Client: The target is a bacterial 6-phosphogluconate dehydrogenase NADP-binding domain-containing protein: MKLGMIGLGRMGGNMAERLISGGHQIVAYDSDDSAVAALAKKGASAAQSLSDVISQLDAPRTVWVMVPAGEITENTLNDLIEILDAGDTLIDGGNSNYKQSIRRAEVHIKMV

The starting minibinder is: KVLEIPRFLVPDDKALLELVDSIVDALEEGKLDKVRRILRAAHKRAEENGPSSFTLHLIRIKN

Co-folded model of the target and the binder:
């Protein structure tokens, strides 16, 4: 399938490479242009923004987020929820240590 | 509005890489219940093995 990968650090990059090797198509975005370029050399489609990721995907979309935990994750998820359409799927893959995952869960105790 | 699925622990980065293919295959088939089952099994194993884990949170968009 074709899906978006947001955040191309160690895990996001490794996951994208693994999925490309398995015959999937990855639309890759990271604020670090060199990370995007590296993934594009390995077969990913480069995106220039979150909106560009969405423009390259057909509904129903799947977008996997592998960015640093905390405020960056929150901002990224909120932006994507406003852009994505009904039936789309967003995966937040807390690519953070155990303590950061607990702190984030505590902040969201009463939400939803 | 969104449909939130509970957070799932994944034991470590190797486990996440091994699961990614299965999760994406299930999503391609439109089988969100299968994704939940995959993640629930990994979560149970992470609880048995201790606190070294990633967290996954699956969100379906609804309007």
């Amino acid at each position: 399938m074709k899906l978006g990968m947001i955040g191309l650090g160690r895990m996001g990059g490794n996951m994208a490479e693994r999925l490309i090797s398995g015959g999937h198509q990855i639309v890759a975005y990271d604020s670090d242009d060199s990370a995007v370029a590296a993934l594009a050399k390995k077969g990913a489609s480069a995106a220039q923004s979150l909106s560009d990721v969405i423009s390259q995907l057909d509904a129903p979309r799947t977008v996997w987020v592998m960015v640093p935990a905390g405020e960056i994750t929150e901002n990224t998820l909120n932006d994507l929820i406003e852009i994505l359409d009904a039936g789309d799927t967003l995966i937040d893959g807390g690519n953070s240590n155990y303590k950061q995952s607990i702190r984030r869960a505590e902040v969201h105790i009463k939400m939803v | 509005k969104v449909l939130e699925i509970p957070r799932f622990l994944v034991p470590d980065d190797k486990a996440l890489l091994e699961l990614v293919d299965s999760i994406v295959d299930a999503l391609e088939e439109g089988k969100l219940d299968k994704v939940r089952r995959i993640l629930r099994a990994a979560h149970k194993r992470a609880e048995e093995n201790g606190p070294s884990s990633f967290t996954l949170h699956l969100i379906r968009i609804k309007n």

Consultant: Structures and effects on binding alike come from computation here, not from experiment.

Client: Does binding get worse or better with H to Y at position 57 and R to T at position 60 of the binder?

Consultant: Much better, the prediction says, so this becomes the incumbent. Both swaps sit in the binder's second strand. Y57 keeps histidine's backbone hydrogen bond to target D92, adds contact with N95, S96 and Y98, and bonds to the S96 backbone. T60 gives up arginine's hydrogen bond to target T89. The larger ring may help, but neither swap is tested alone.

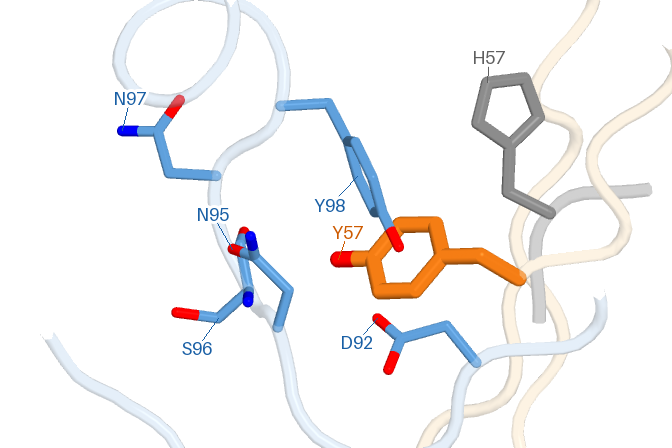
H to Y at position 57 near target D92, N95, S96 and Y98, with the old side chain gray, the new one orange and target residues blue. The close-ups each come from a single predicted structure, whose polar contacts are dashed; the text follows the consensus of the predictions, so the two can differ.

Client: What is your best estimate for L to V at position 56 with I to P at position 61?

Consultant: Binding weakens greatly, by this estimate. The pose shifts, and V56 now meets target I91 and V112. At the far end of that strand, I61 made backbone hydrogen bonds to target G87 and D88; P61 only touches A86. Proline has no backbone NH to donate, which plausibly undoes the strand pairing.

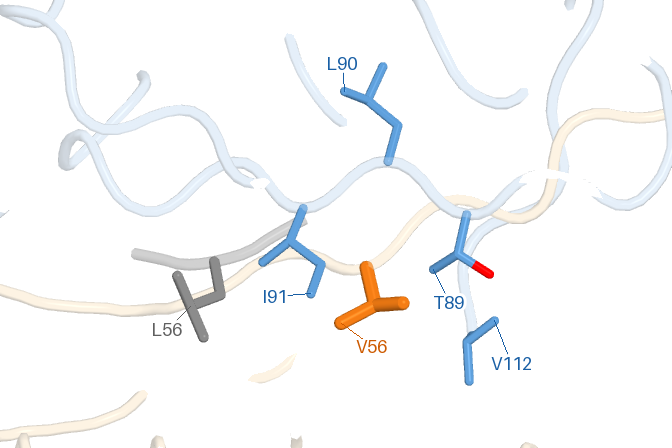
L to V at position 56 near target I91 and V112, with the old binder laid onto the new pose.

Client: Would I to V at position 5 and T to Q at position 60 be a gain or a loss?

Consultant: A predicted loss. In the first strand, I5 rested against target Y98 and I109, while the shorter valine finds no steady partner. Position 60 only grazes the target either way, so lost hydrophobic contact is the likelier cause.

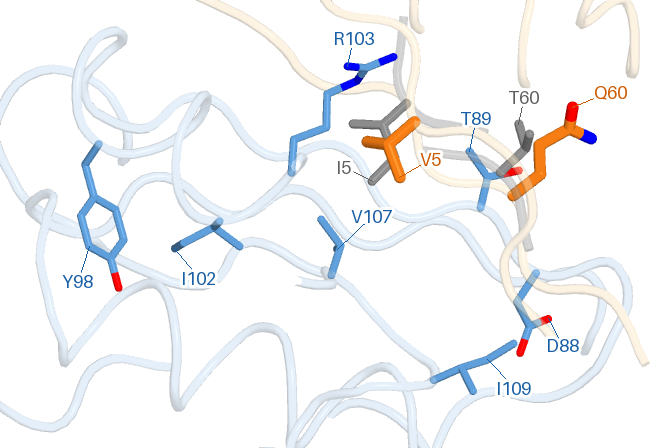
I to V at position 5 and T to Q at position 60, near target D88, T89, Y98 and I109.

Client: Is binding worse or better with I to T at position 5 and I to K at position 61?

Consultant: Far worse, most likely. T5 also loses target Y98 and I109. K61 keeps the strand pairing and bonds to the backbone of target I81 and L84, but binder K1 loses its own bonds there. The two lysines may compete for one site.

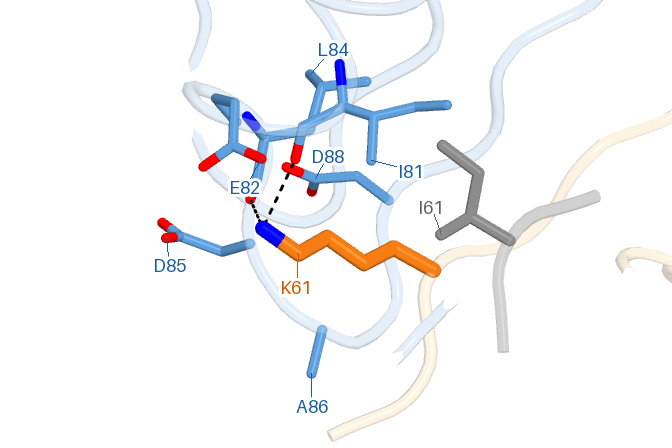
I to K at position 61 near target I81, L84, D85 and D88.

Client: How do you estimate V to T at position 2 with L to N at position 17?

Consultant: It weakens binding sharply, by this estimate, and the pose moves. V2 had little contact to lose. L17, in the first helix, lay against target M11, N14 and M15, whereas asparagine touches only R18. A polar amide probably suits those methionines poorly.

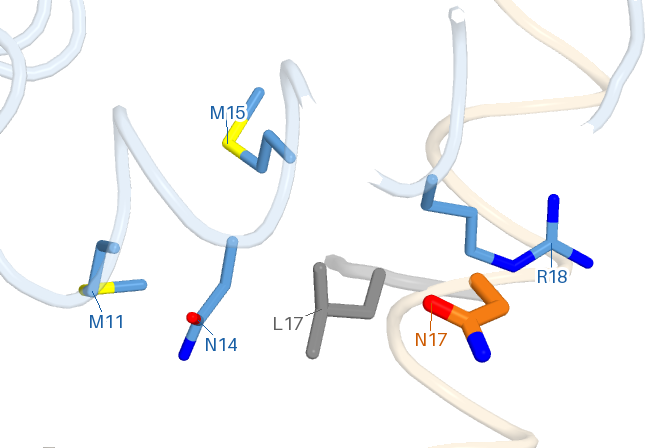
L to N at position 17 near target M11, N14, M15 and R18.

Client: Would L to V at position 3 and I to S at position 61 be a gain or a loss?

Consultant: A large predicted loss. Binder L3 contacted target I81 and V107 and paired with the backbone of H108 and K110; valine just brushes I109. S61 loses isoleucine's hold on the target's L84 to D88 stretch. Both strands seem to loosen.

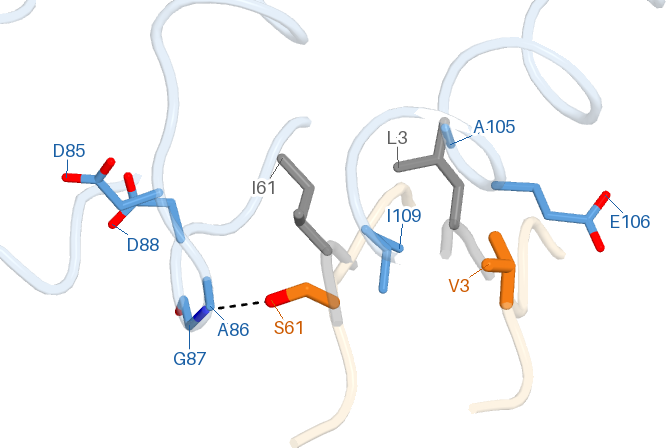
L to V at position 3 and I to S at position 61, near target D85 to D88 and I109.

Client: Does binding get worse or better with E to R at position 4 and E to Q at position 18?

Consultant: Worse, most likely. Binder E4 lay against target K110, and arginine makes no steady contact, perhaps because like charges repel. Q18 loses only a faint contact with target R18.

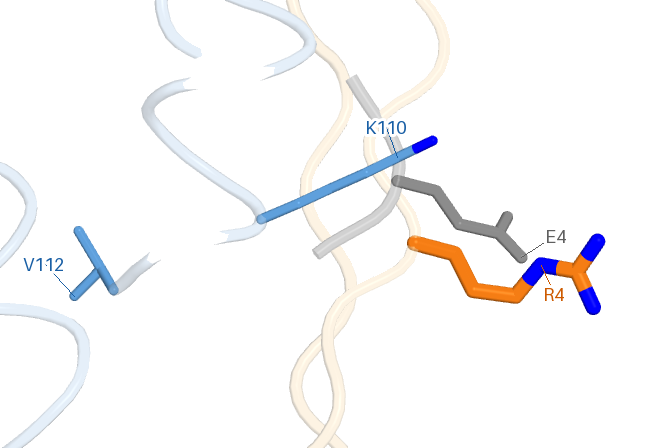
E to R at position 4 near target K110 and V112.

Client: Could you estimate the effect of Y to F at position 57 with L to V at position 58?

Consultant: Binding is expected to weaken. Without the hydroxyl, F57 keeps its backbone bond to target D92 but loses N95, S96 and Y98. The shorter V58 no longer reaches target I91. Either loss could be responsible.

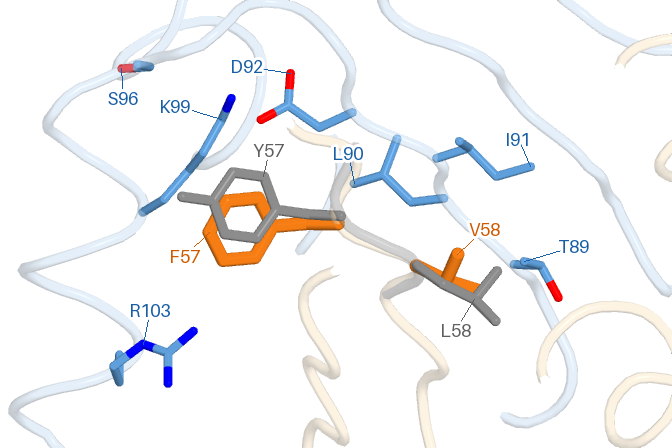
Y to F at position 57 and L to V at position 58, near target I91, D92 and S96.

Client: Are V to T at position 20 and L to Y at position 58 a gain or a loss?

Consultant: A large loss, as modelled. T20 stays against target L19 and W64, trading R18 for M15, and Y58 keeps I91 while adding T89. The contacts explain little, though a hydroxyl may be costly on either nonpolar surface.

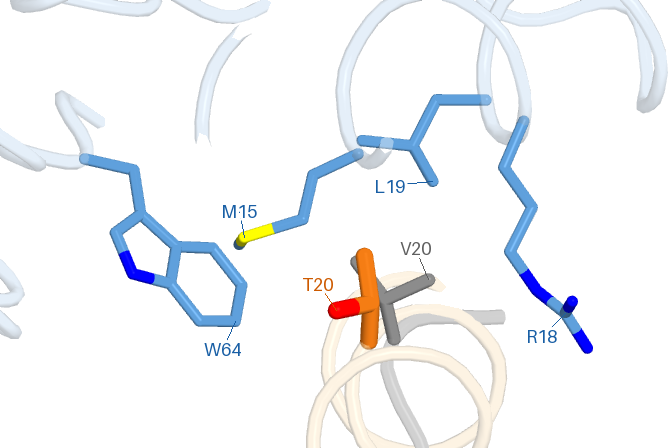
V to T at position 20 near target M15, R18, L19 and W64.

Client: Is binding worse or better with P to D at position 6 and L to I at position 17?

Consultant: Better, most likely, and this is the new incumbent. I17 keeps leucine's contacts with target M11, N14 and M15 and also lies against R18. Position 6 hardly meets the target before or after, but binder L3 gains target I102, A105 and E106. Helix fit or a freer first strand could explain the gain.

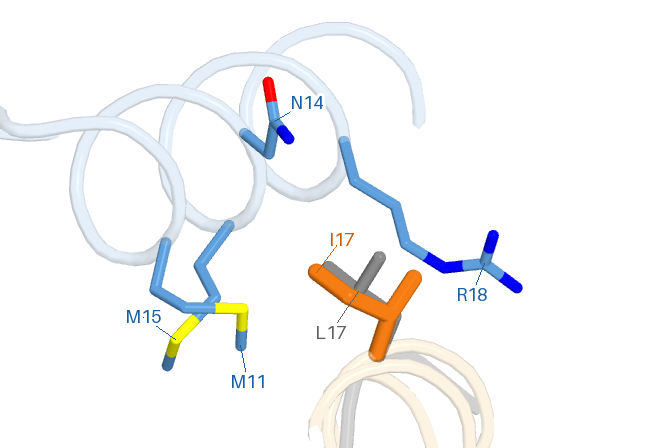
L to I at position 17 near target M11, N14, M15 and R18.

Client: What is your estimate for D to S at position 21 with L to F at position 56?

Consultant: Binding weakens, by this estimate. Serine loses the salt bridge from binder D21 to target R18. L56, now against target W64 and I91, gives way to a ring facing M66, D92 and G93. That ring may be too bulky for leucine's place, though the swaps cannot be separated.

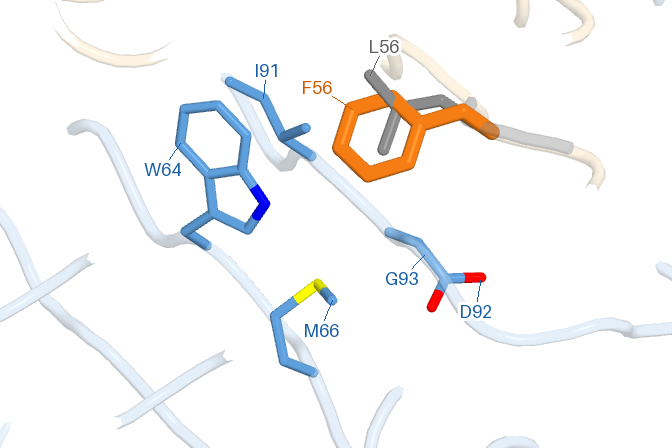
L to F at position 56 near target W64, M66, I91, D92 and G93.

Client: Would L to Y at position 3 and E to D at position 28 be a gain or a loss?

Consultant: Neither one, as predicted, so the incumbent stays. Y3 keeps target I81, A105 and the backbone pairing while losing I102 and V107. D28 still touches target M1 without bonding to its backbone, so that bond appears dispensable.

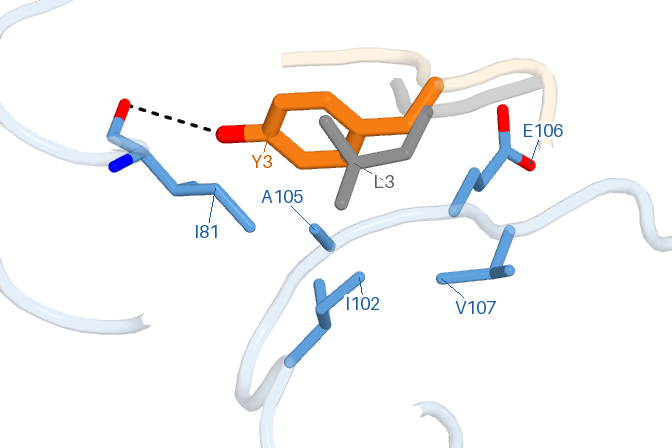
L to Y at position 3 near target I81, I102, A105 and V107.

Client: Does binding get worse or better with D to Y at position 6 and Y to K at position 57?

Consultant: Better, most likely, and both swaps carry forward. Y6 settles against target E106 and V107, where aspartate only skimmed K110. The first strand appears to slide, with binder K1 now pairing with target V112. K57 retains only the backbone bond to target D92, so tyrosine's extra contacts there are apparently not essential.

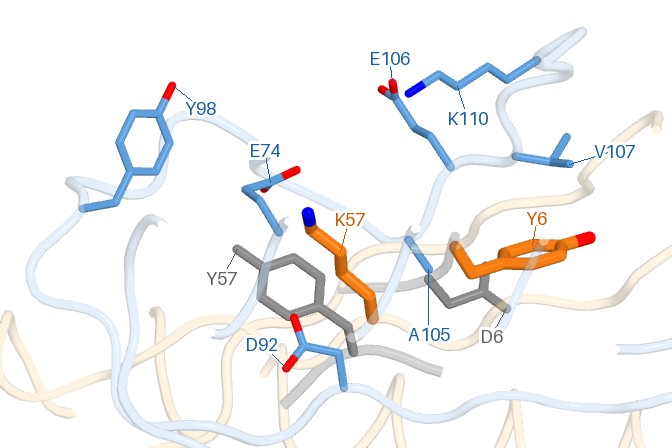
D to Y at position 6 and Y to K at position 57, near target D92, Y98, E106 and V107.

Client: How do you estimate V to W at position 2 with L to W at position 3?

Consultant: Weaker binding, by this estimate. W2 gains contact with target K110 and V112, and W3 touches I81 and M111. However, backbone bonds from binder positions 1 and 3 to target V112 and K110 disappear. Two large rings may crowd the strand pairing.

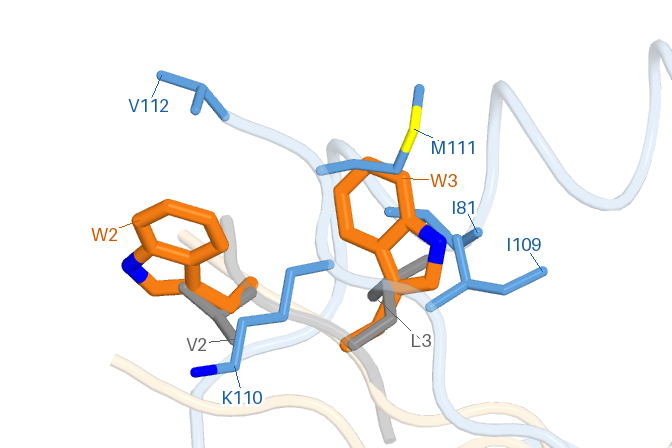
V to W at position 2 and L to W at position 3, near target I81, K110, M111 and V112.

Client: Are L to R at position 3 and V to D at position 20 a gain or a loss?

Consultant: A large predicted loss. R3 keeps target I81 but pairs with M111 instead of K110. D20 gains a salt bridge to target R18 yet loses W64, and binder L16 and I17 leave target M11. A charge probably disrupts this hydrophobic patch.

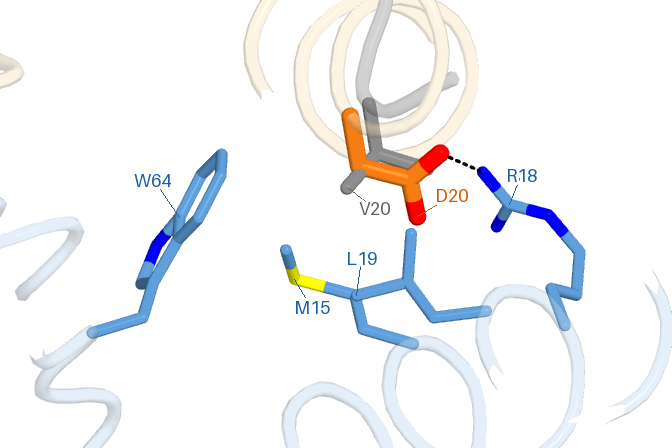
V to D at position 20 near target M15, R18, L19 and W64.

Client: Is binding worse or better with E to D at position 4 and V to P at position 24?

Consultant: Far worse, most likely, and no reliable pose emerges. E4 touched target V107 and I109, and V24 nestled among target M1, L3, L19 and H24. Proline may break the helix, but there are no new contacts to judge from.

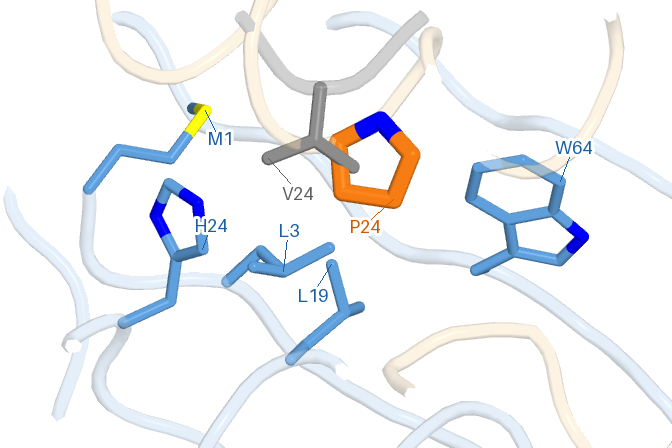
V to P at position 24 near target M1, L3, L19 and H24, with the variant laid onto the earlier pose.

Client: Could you estimate Y to Q at position 6 with D to Q at position 21?

Consultant: Binding is preserved, by this estimate, and the incumbent stands. Q6 keeps target V107 but loses E106. Q21 exchanges the salt bridge with target R18 for a hydrogen bond to H24, suggesting that the bridge is replaceable.

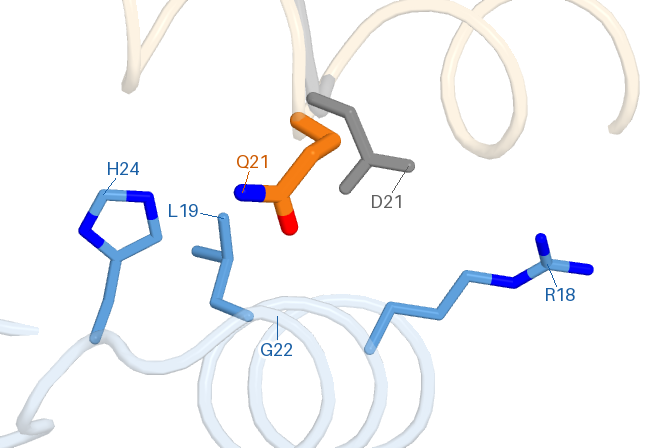
D to Q at position 21 near target R18 and H24.

Client: Would E to M at position 28 and I to L at position 59 be a gain or a loss?

Consultant: A large loss, as computed. M28 leaves target M1. I59 both leaned on target L90 and bonded to its backbone, while leucine makes no steady contact. Isoleucine's branching close to the backbone favors strands, which may matter here.

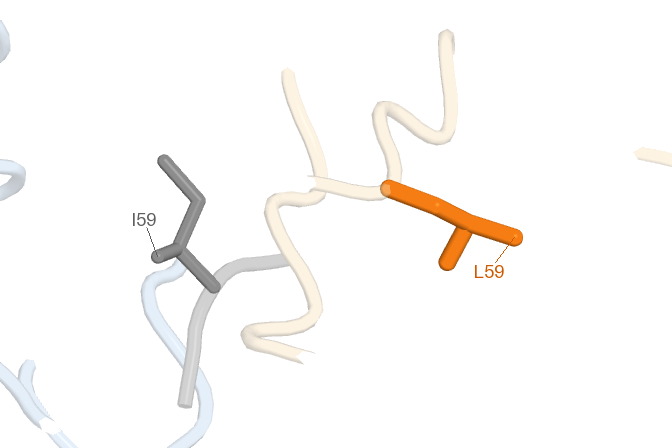
I to L at position 59, with the old binder laid onto the new pose and no target residue close enough to draw.

Client: Does binding get worse or better with D to N at position 13 and I to D at position 59?

Consultant: Much worse, most likely. N13 touches target M11 just as aspartate did. D59 abandons target L90 for A105, and the pose shifts. A charged residue that favors strands poorly probably cannot hold this pairing.

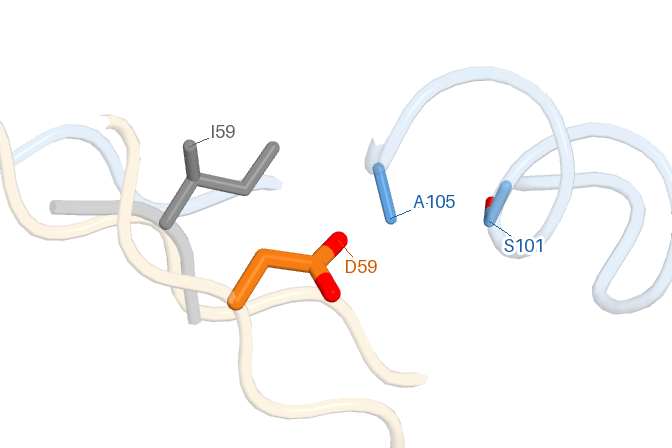
I to D at position 59 near target S101 and A105, with the old binder laid onto the new pose.

Client: Which design comes out best overall?

Consultant: The incumbent with Y6, I17, K57 and T60, predicted to bind far better than the start, with a confidently modelled interface: KVLEIYRFLVPDDKALIELVDSIVDALEEGKLDKVRRILRAAHKRAEENGPSSFTLKLITIKN

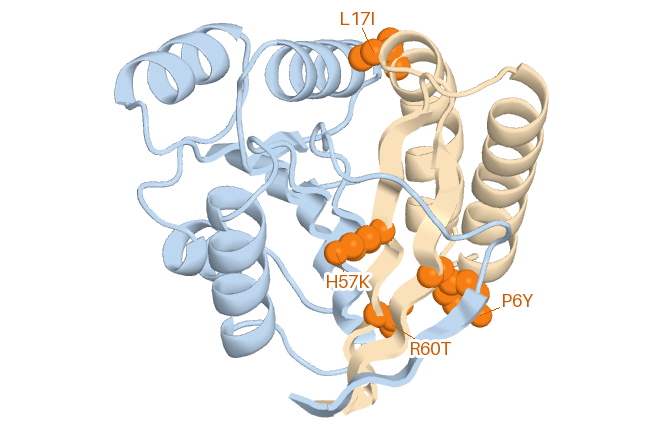
The final complex, with the target pale blue, the binder pale orange and side chains that differ from the start as orange spheres.

Client: What does this target want from a binder?

Consultant: The predictions favor a hydrophobic helix face and two paired strands, though every round couples two swaps, so individual preferences are inferred.

On the helix, they favor aliphatic side chains at 16, 17, 20 and 24, covering target M11, M15, L19 and W64. Position 21 can be acidic or an amide, and 28 takes either acid.

In the second strand, they favor leucines at 56 and 58 against target I91, and isoleucines at 59 and 61, pairing with L90, G87 and D88. Position 57 bonds to target D92 through its backbone and accepts tyrosine or lysine.

In the first strand, they favor K1 bonding to the backbone around target I81, leucine or tyrosine at 3, glutamate at 4, isoleucine at 5, and tyrosine or glutamine at 6.

They disfavor proline at 24 or 61, polar side chains at 17, 20 or 59, smaller ones at 3, 5 or 61, and tryptophans together at 2 and 3.